This site on pectate lyase from Chitinophaga sp. CF418 posed a problem of mixed chemistry. Its strands and loops set nonpolar side chains beside charged ones and exposed backbone, so a partner had to cover the greasy parts without stranding the polar groups.

Target sequence: MGDGSQAEDQKPIFRLENGAVLKNVKIGAPGCDGVHVYGNATLENVQWPDVGEDAMTLKSKGTVTLTNCVAQKAYDKILQINADGTIILNNFKATTFGKVLRTNGSGQYAVTVTINGGTFSGGTNIVCTESVNLRVRYRNITTSSVTKLWEVPNSSQVSTY

Starting minibinder, 63 residues: QAEENYELIKSGIEHFRQQDNESFEIKYPASMQIDLERLQKEFPELKITLEKKKDSQTLTVSK

Predicted structure:
């Protein structure tokens, strides 16, 4: 079983509360817990050149929009999802990664993932979830050297739009 | 808490300072206690401004 995200005690570099916006920053090594999001948030032109553990964690229910963001060298995962929500990726670039988006292993989170443009190269999964309540829709993506784009319980959870 | 907020904001600015970006901004809830005077004393080489609105406040940090 995956452990709960509650086992992570490290402080984030940025904590985004409901309605927050973060723009134009690079979050490099050591990245700590990156960005923690509580509710709705917007990240624009945020770069994680060496993610390590997690670039961003959704801590409470919300809609998070990431636009023109870049994440690299994520040994495990880039976006950790520990709550219900909506994740919107606009022109997202990921290179050298385990999973771009991963839900907490024991949860059946209701999550809508929209990918509107992106480049994904050198990784295991774009989305990895055990939740049957997660839906992915995508368009305009370019992939290379990604082992399995969608690691989800049922293939019907993923569609193009 | 004000001290926890200060330390978190300081850590983010320290991280920004190590990068080649010229400026960044972050919007916080209006209720968040942000000690701008203390932050500016800590980083005298940076321009730190805070724009307050009814429901939010935006911290802008530039070199």
């Amino acid at each position: 079983m995956g452990d709960g995200s509650q086992a992570e005690d490290q402080k984030p570099i940025f904590r985004l509360e409901n309605g927050a916006v973060l723009k134009n920053v690079k979050i490099g090594a050591p990245g700590c817990d990156g960005v923690h999001v509580y509710g709705n948030a917007t990240l624009e032109n945020v770069q994680w050149p060496d993610v390590g553990e997690d670039a961003m964690t959704l801590k409470s229910k919300g809609t998070v929009t990431l636009t023109n963001c870049v994440a690299q060298k994520a040994y495990d995962k880039i976006l950790q999802i520990n709550a219900d929500g909506t994740i919107i990726l606009n022109n997202f670039k990921a290179t050298t990664f385990g999973k771009v988006l991963r839900t907490n292993g024991s949860g059946q989170y209701a999550v809508t993932v929209t990918i509107n443009g992106g480049t994904f190269s050198g990784g295991t999964n774009i989305v990895c979830t055990e939740s049957v309540n997660l839906r992915v829709r995508y368009r305009n993506i370019t992939t290379s050297s990604v082992t399995k784009l969608w690691e989800v319980p049922n293939s019907s959870q993923v569609s193009t739009y | 808490q004000a001290e926890e907020n200060y330390e978190l904001i300081k850590s983010g600015i320290e991280h920004f300072r190590q990068q080649d970006n010229e400026s960044f901004e972050i919007k916080y809830p209006a209720s968040m206690q942000i000690d701008l005077e203390r932050l500016q004393k800590e980083f005298p080489e940076l321009k730190i401004t805070l724009e307050k609105k009814k429901d939010s406040q935006t911290l802008t940090v530039s070199k």

Every structure and effect described here came from a computed prediction of the interface, and none was measured. Each step altered the baseline, the best design up to that point.

## Step 1

Changing binder L to A at position 8, G to A at 12 and P to F at 29 was strongly disfavored by the calculation. In the binder's first helix, L8 had rested against target P12 and R15, and G12 had grazed I13 and F14. Strand residue P29 had met target E17. The variant could not be placed reliably, and no single cause stood out.

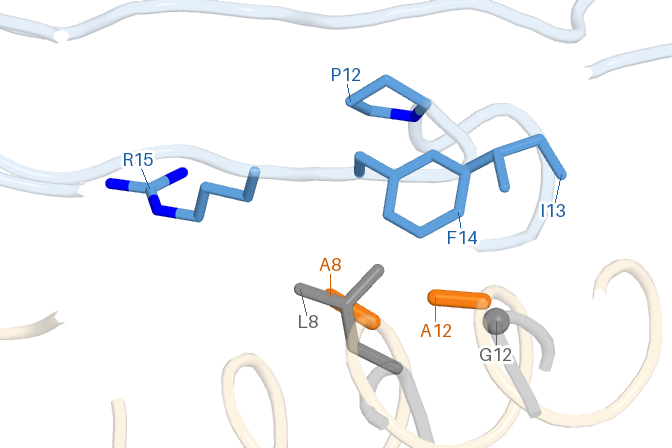
L8A and G12A, with old side chains in gray, new ones in orange and target P12, I13, F14 and R15 in blue. Throughout, dashed lines are the polar contacts of just the one model drawn; a bond that most other predictions lack is treated as absent in the text.

## Step 2

With H to Y at position 15, D to Y at 20 and F to W at 24, the modelled interaction got much weaker. Binder H15 had touched target I13 and I27 and hydrogen-bonded to the G28 backbone, D20 had formed a salt bridge with K26, and F24 had covered F14 and V25. No dependable pose emerged; added bulk or the lost charge may have been responsible.

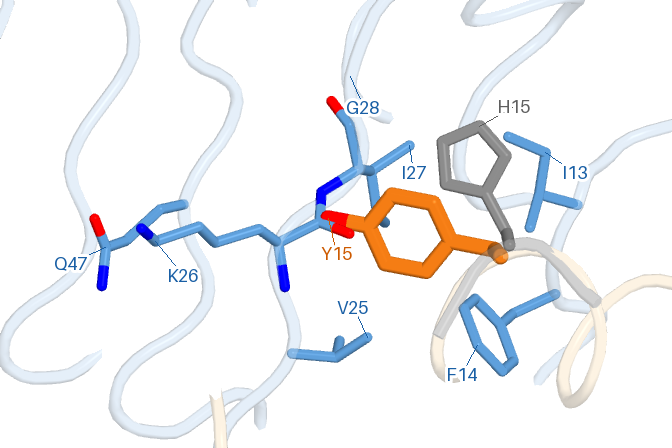
H15Y, laid onto the baseline pose, near target I13, I27 and G28.

## Step 3

The calculation heavily disfavored N to F at position 21 with K to H at 27. Binder loop residue N21 had hydrogen-bonded to the backbone of target N24, which a phenyl ring cannot do. K27 had lain against target V21 and paired with its backbone. The new binding mode was uncertain.

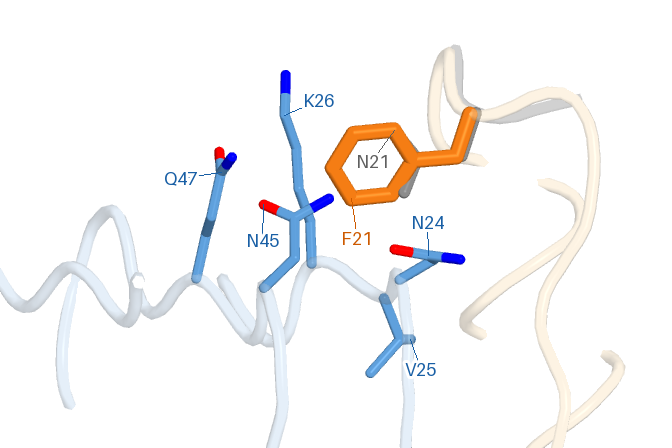
N21F near target N24, V25 and K26.

## Step 4

F to T at position 24 and K to L at 27 together weakened the modelled interaction. No trustworthy pose was found, but small, polar threonine probably covered target F14 and V25 less well than the binder's phenylalanine had.

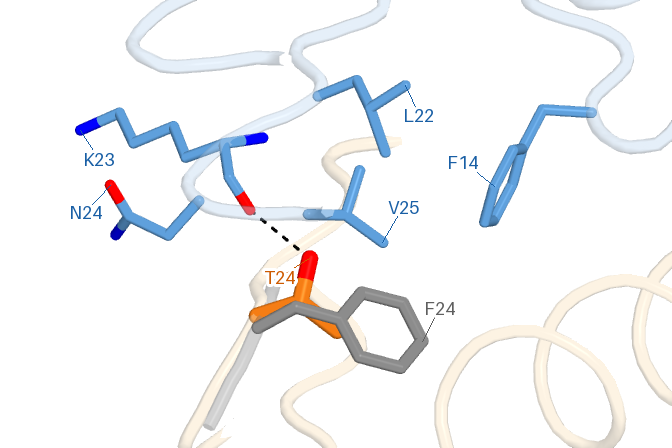
F24T near target F14 and V25.

## Step 5

On its own, E to W at position 25 was sharply disfavored by the calculation. Binder E25 had engaged target K23 through backbone pairing, side-chain contact and a salt bridge. Bulky, neutral tryptophan could not supply that charge pair, which may explain why the complex became ill-defined.

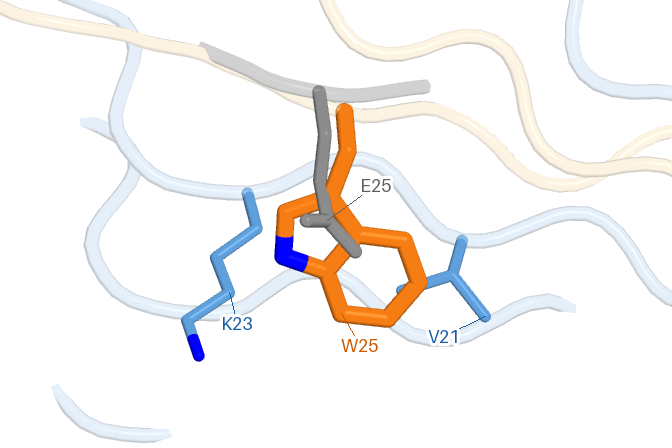
E25W near target V21 and K23.

## Step 6

The modelled interaction became far weaker with G to L at position 12, D to N at 20 and K to A at 27. The binder's placement was unresolved. Plausibly, leucine crowded target I13 and F14, asparagine forfeited the salt bridge to K26, or alanine left V21 uncovered.

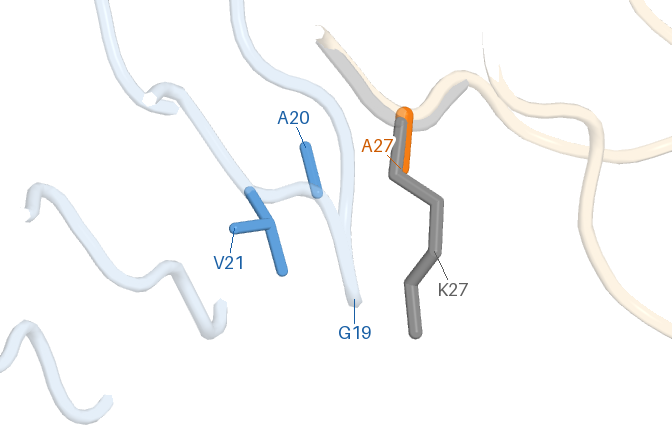
K27A, laid onto the baseline pose, near target G19, A20 and V21.

## Step 7

H to S at position 15, paired with K to E at 27, was strongly disfavored by the calculation, leaving no credible pose. Serine may have been too short to reach target I13, I27 and G28, though the charge reversal beside target V21 could equally have mattered.

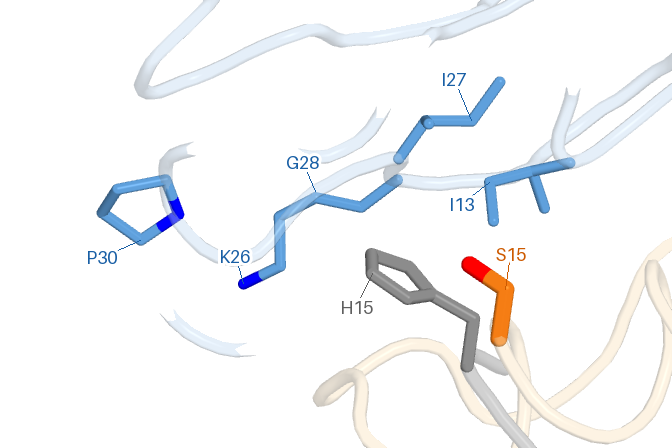
H15S near target I13, I27 and G28.

## Step 8

Substituting Q to I at position 19 made the modelled interaction weaker. This binder loop residue had leaned on target K26. The new pose was unreliable, but a branched hydrocarbon may suit that lysine less than a flexible, polar glutamine.

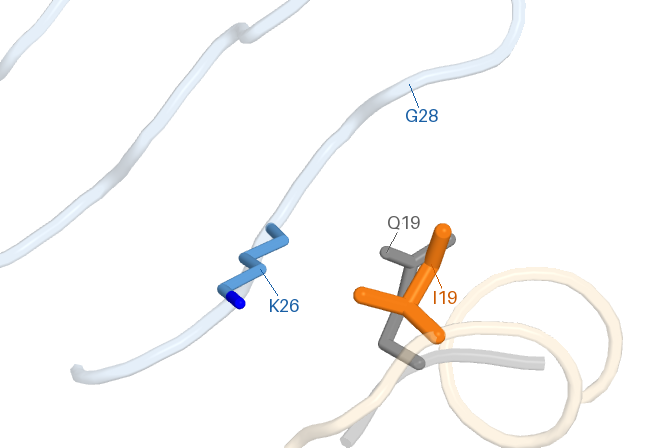
Q19I near target K26 and G28.

## Step 9

E to R at position 25 and K to R at 27 were disfavored by a wide margin in the calculation, with no settled pose. Arginine at binder position 25 replaced the acidic partner of target K23 with a like charge, so repulsion was a reasonable suspect.

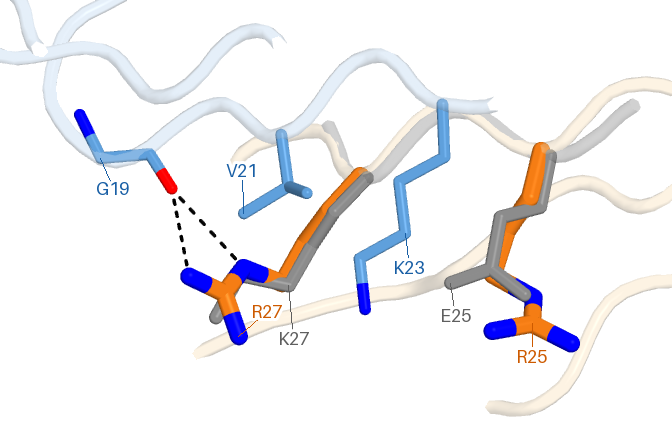
E25R and K27R near target V21 and K23.

## Step 10

With H to N at position 15 alone, the modelled interaction got much stronger, and this variant became the baseline. Like histidine, binder N15 touched target I13 and I27 and hydrogen-bonded to the G28 backbone. The unchanged contacts did not explain the gain; perhaps the compact amide fitted this loop more comfortably than a ring.

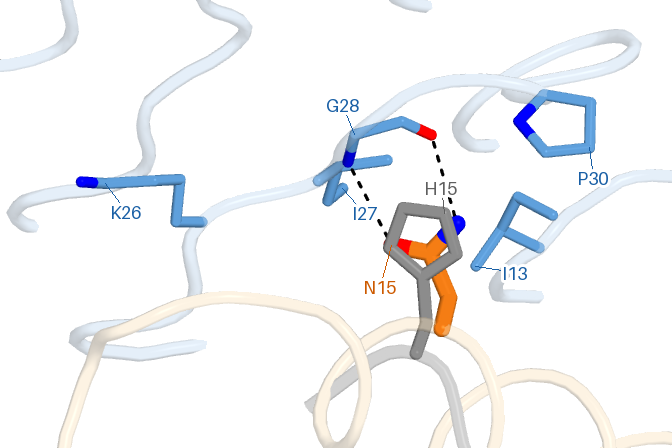
H15N near target I13, I27 and G28.

## Step 11

F to I at position 24 with K to Q at 27 greatly weakened the modelled interaction. Isoleucine kept the binder nonpolar opposite target F14 and V25, yet no firm pose resulted. Either its shape or the shorter, neutral glutamine beside target V21 could have been responsible.

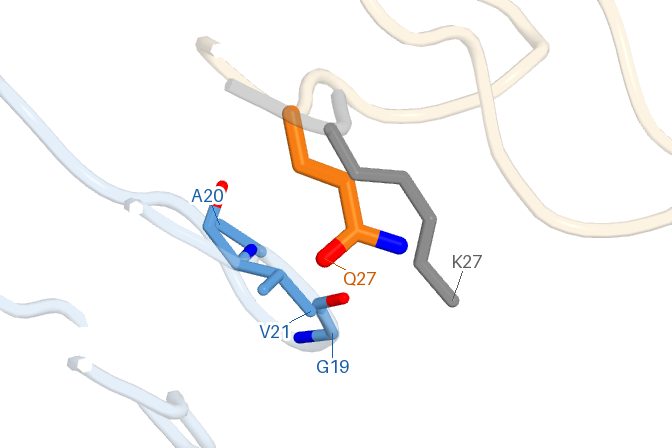
K27Q, laid onto the baseline pose, near target G19, A20 and V21.

## Step 12

Tried alone, G to L at position 12 was heavily disfavored by the calculation. In the baseline, binder G12 made a backbone hydrogen bond with target I13. So close an approach probably left no room for leucine, and the variant could not be positioned with confidence.

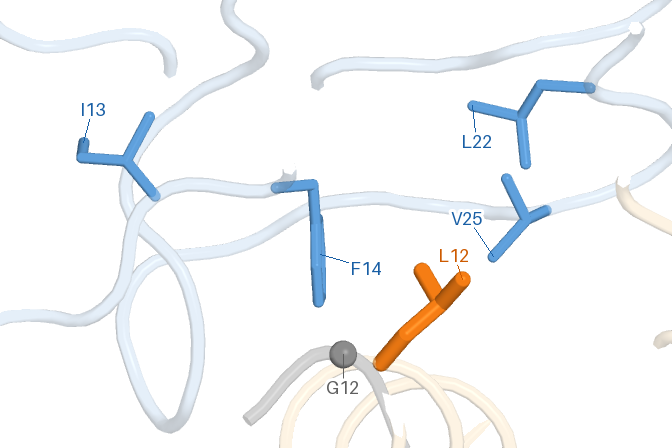
G12L near target I13, F14, L22 and V25.

## Step 13

Combining E to R at position 25 with P to E at 29 left the modelled interaction far weaker and the pose in doubt. Both substitutions risked repulsion, setting binder R25 near target K23 and binder E29 near target E17.

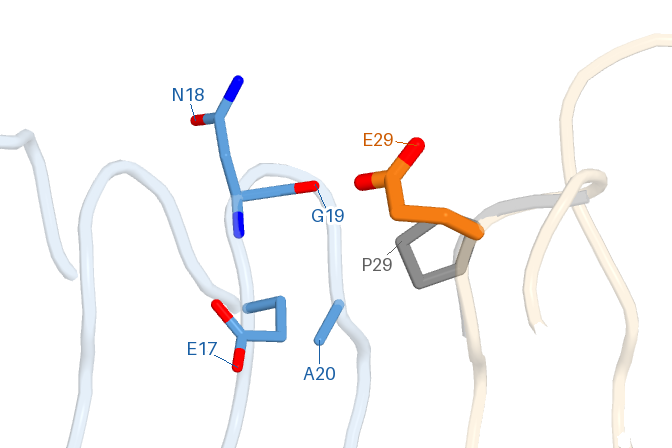
P29E, laid onto the baseline pose, near target E17 and N18.

## Step 14

The calculation favored L to I at position 8 together with P to N at 29, and both were carried forward. Binder L8 had by then contacted only target R15, whereas I8 also reached P12 and F14. N29 gave up proline's contact with target E17 and just brushed N18. Broader nonpolar coverage may have helped, but neither substitution was tested alone.

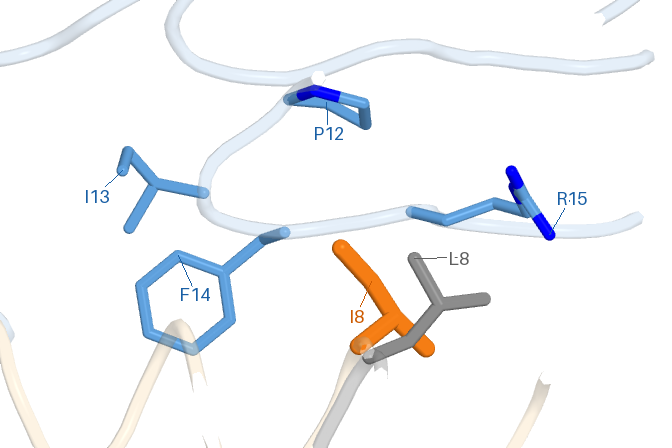
L8I near target P12, F14 and R15.

## Step 15

I to L at position 9, S to T at 11 and M to Y at 32 strengthened the modelled interaction, giving a new baseline. Binder position 9 still had no consistent target contact, and T11 skimmed target I13 and C32 where serine had skimmed P12 and I13. In a binder loop, Y32 lay against target E17, which methionine had not steadily reached.

Elsewhere, binder N15 gained contact with target G28, while G12 lost its hydrogen bond to I13. The broad tyrosine ring may have contributed, but the credit belonged to the set.

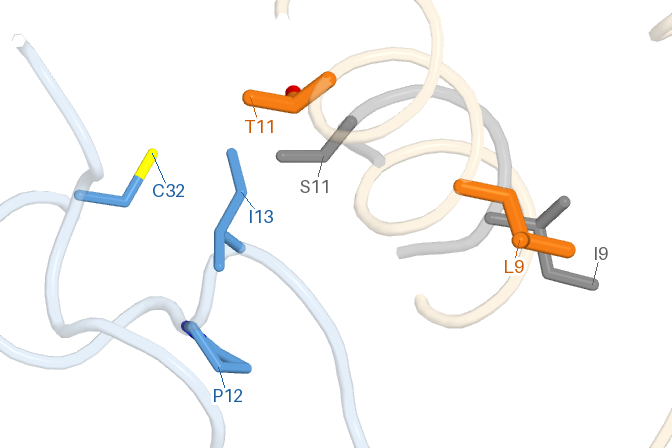
S11T and I9L near target P12, I13 and C32.

## Step 16

The modelled interaction got much weaker after Q to S at position 19 and F to L at 24. Binder S19 hardly reached target K26, although L24 still met F14 and V25. Binder N15 lost its G28 contact and a hydrogen bond to the P30 backbone, and F16 left V25. New contacts from binder N21 to V25 and I26 to F14 did not compensate, suggesting that the smaller side chains let the binder shift.

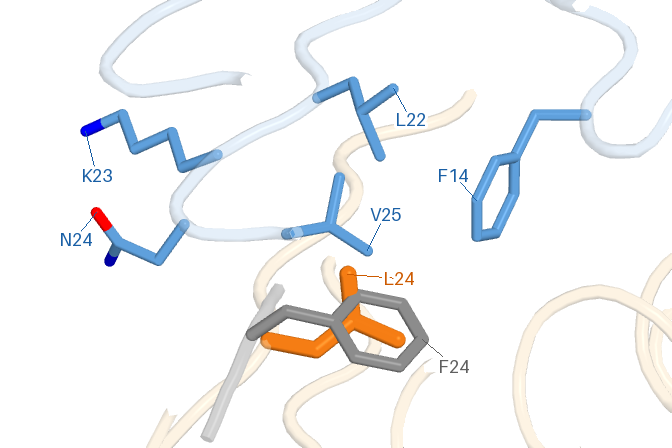
F24L near target F14 and V25.

## Step 17

N to W at position 15, F to S at 16 and Y to L at 32 were strongly disfavored by the calculation. Binder W15 touched target I13, A29 and P30 but lacked asparagine's hydrogen bonds to the G28 and P30 backbone. S16 only grazed target V25 and its surroundings, where phenylalanine had sat firmly, and L32 lost E17.

Binder N21 also lost its bond to target N24, and I26 its contact with L16. These losses apparently outweighed gains at binder E4, G12 and Q19.

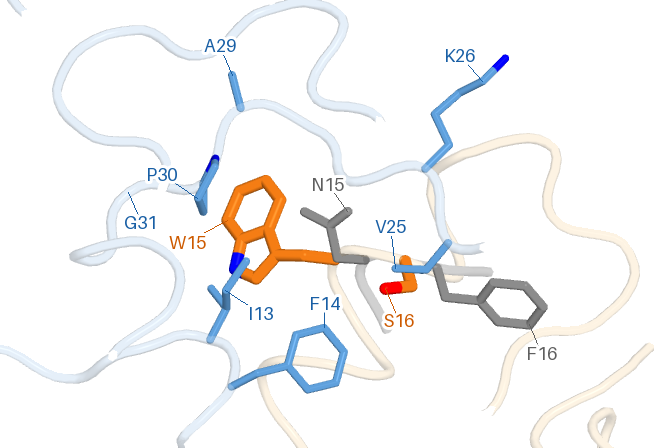
N15W and F16S near target I13, V25, A29 and P30.

## What the target wanted

The best design was the baseline from step 15, carrying the substitutions of steps 10, 14 and 15. Its modelled interaction was far stronger than the starting design's, and its interface was predicted with confidence.

Final sequence: QAEENYEILKTGIENFRQQDNESFEIKYNASYQIDLERLQKEFPELKITLEKKKDSQTLTVSK

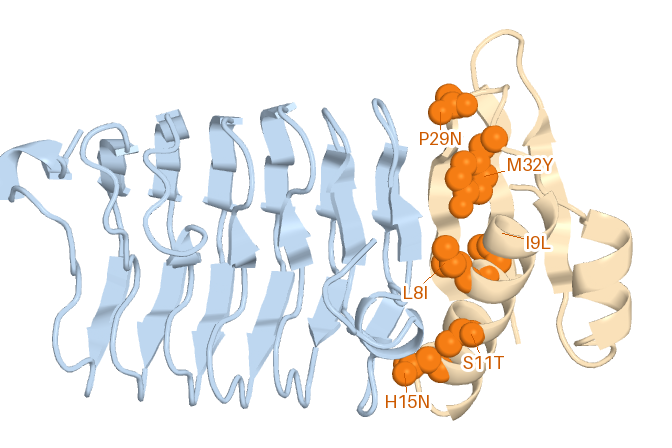
The final complex, with the target in pale blue, the binder in pale orange and side chains that differ from the start as orange spheres.

The predictions favored a binder strand paired with the target backbone, E25 with K23 and K27 with V21. Nonpolar binder side chains lay alongside: F24 on target F14 and V25, I26 on L16 and L22, F16 on V25, and I8 on P12, F14 and R15. Binder Y32 covered target E17.

Among polar groups, the clearest predicted preference was asparagine at binder position 15, bonded to the backbone of target G28 and P30. Binder Q19, acidic D20 and N21 surrounded target K26. Glutamate was preferred at binder position 25, although its salt bridge was absent from the final model.

The calculation argued against leucine in place of binder G12, isoleucine at 19 and tryptophan at 25. Replacing F24 or K27, or putting arginine opposite target K23, was also always disfavored, but only ever in combination, so those cautions were less certain.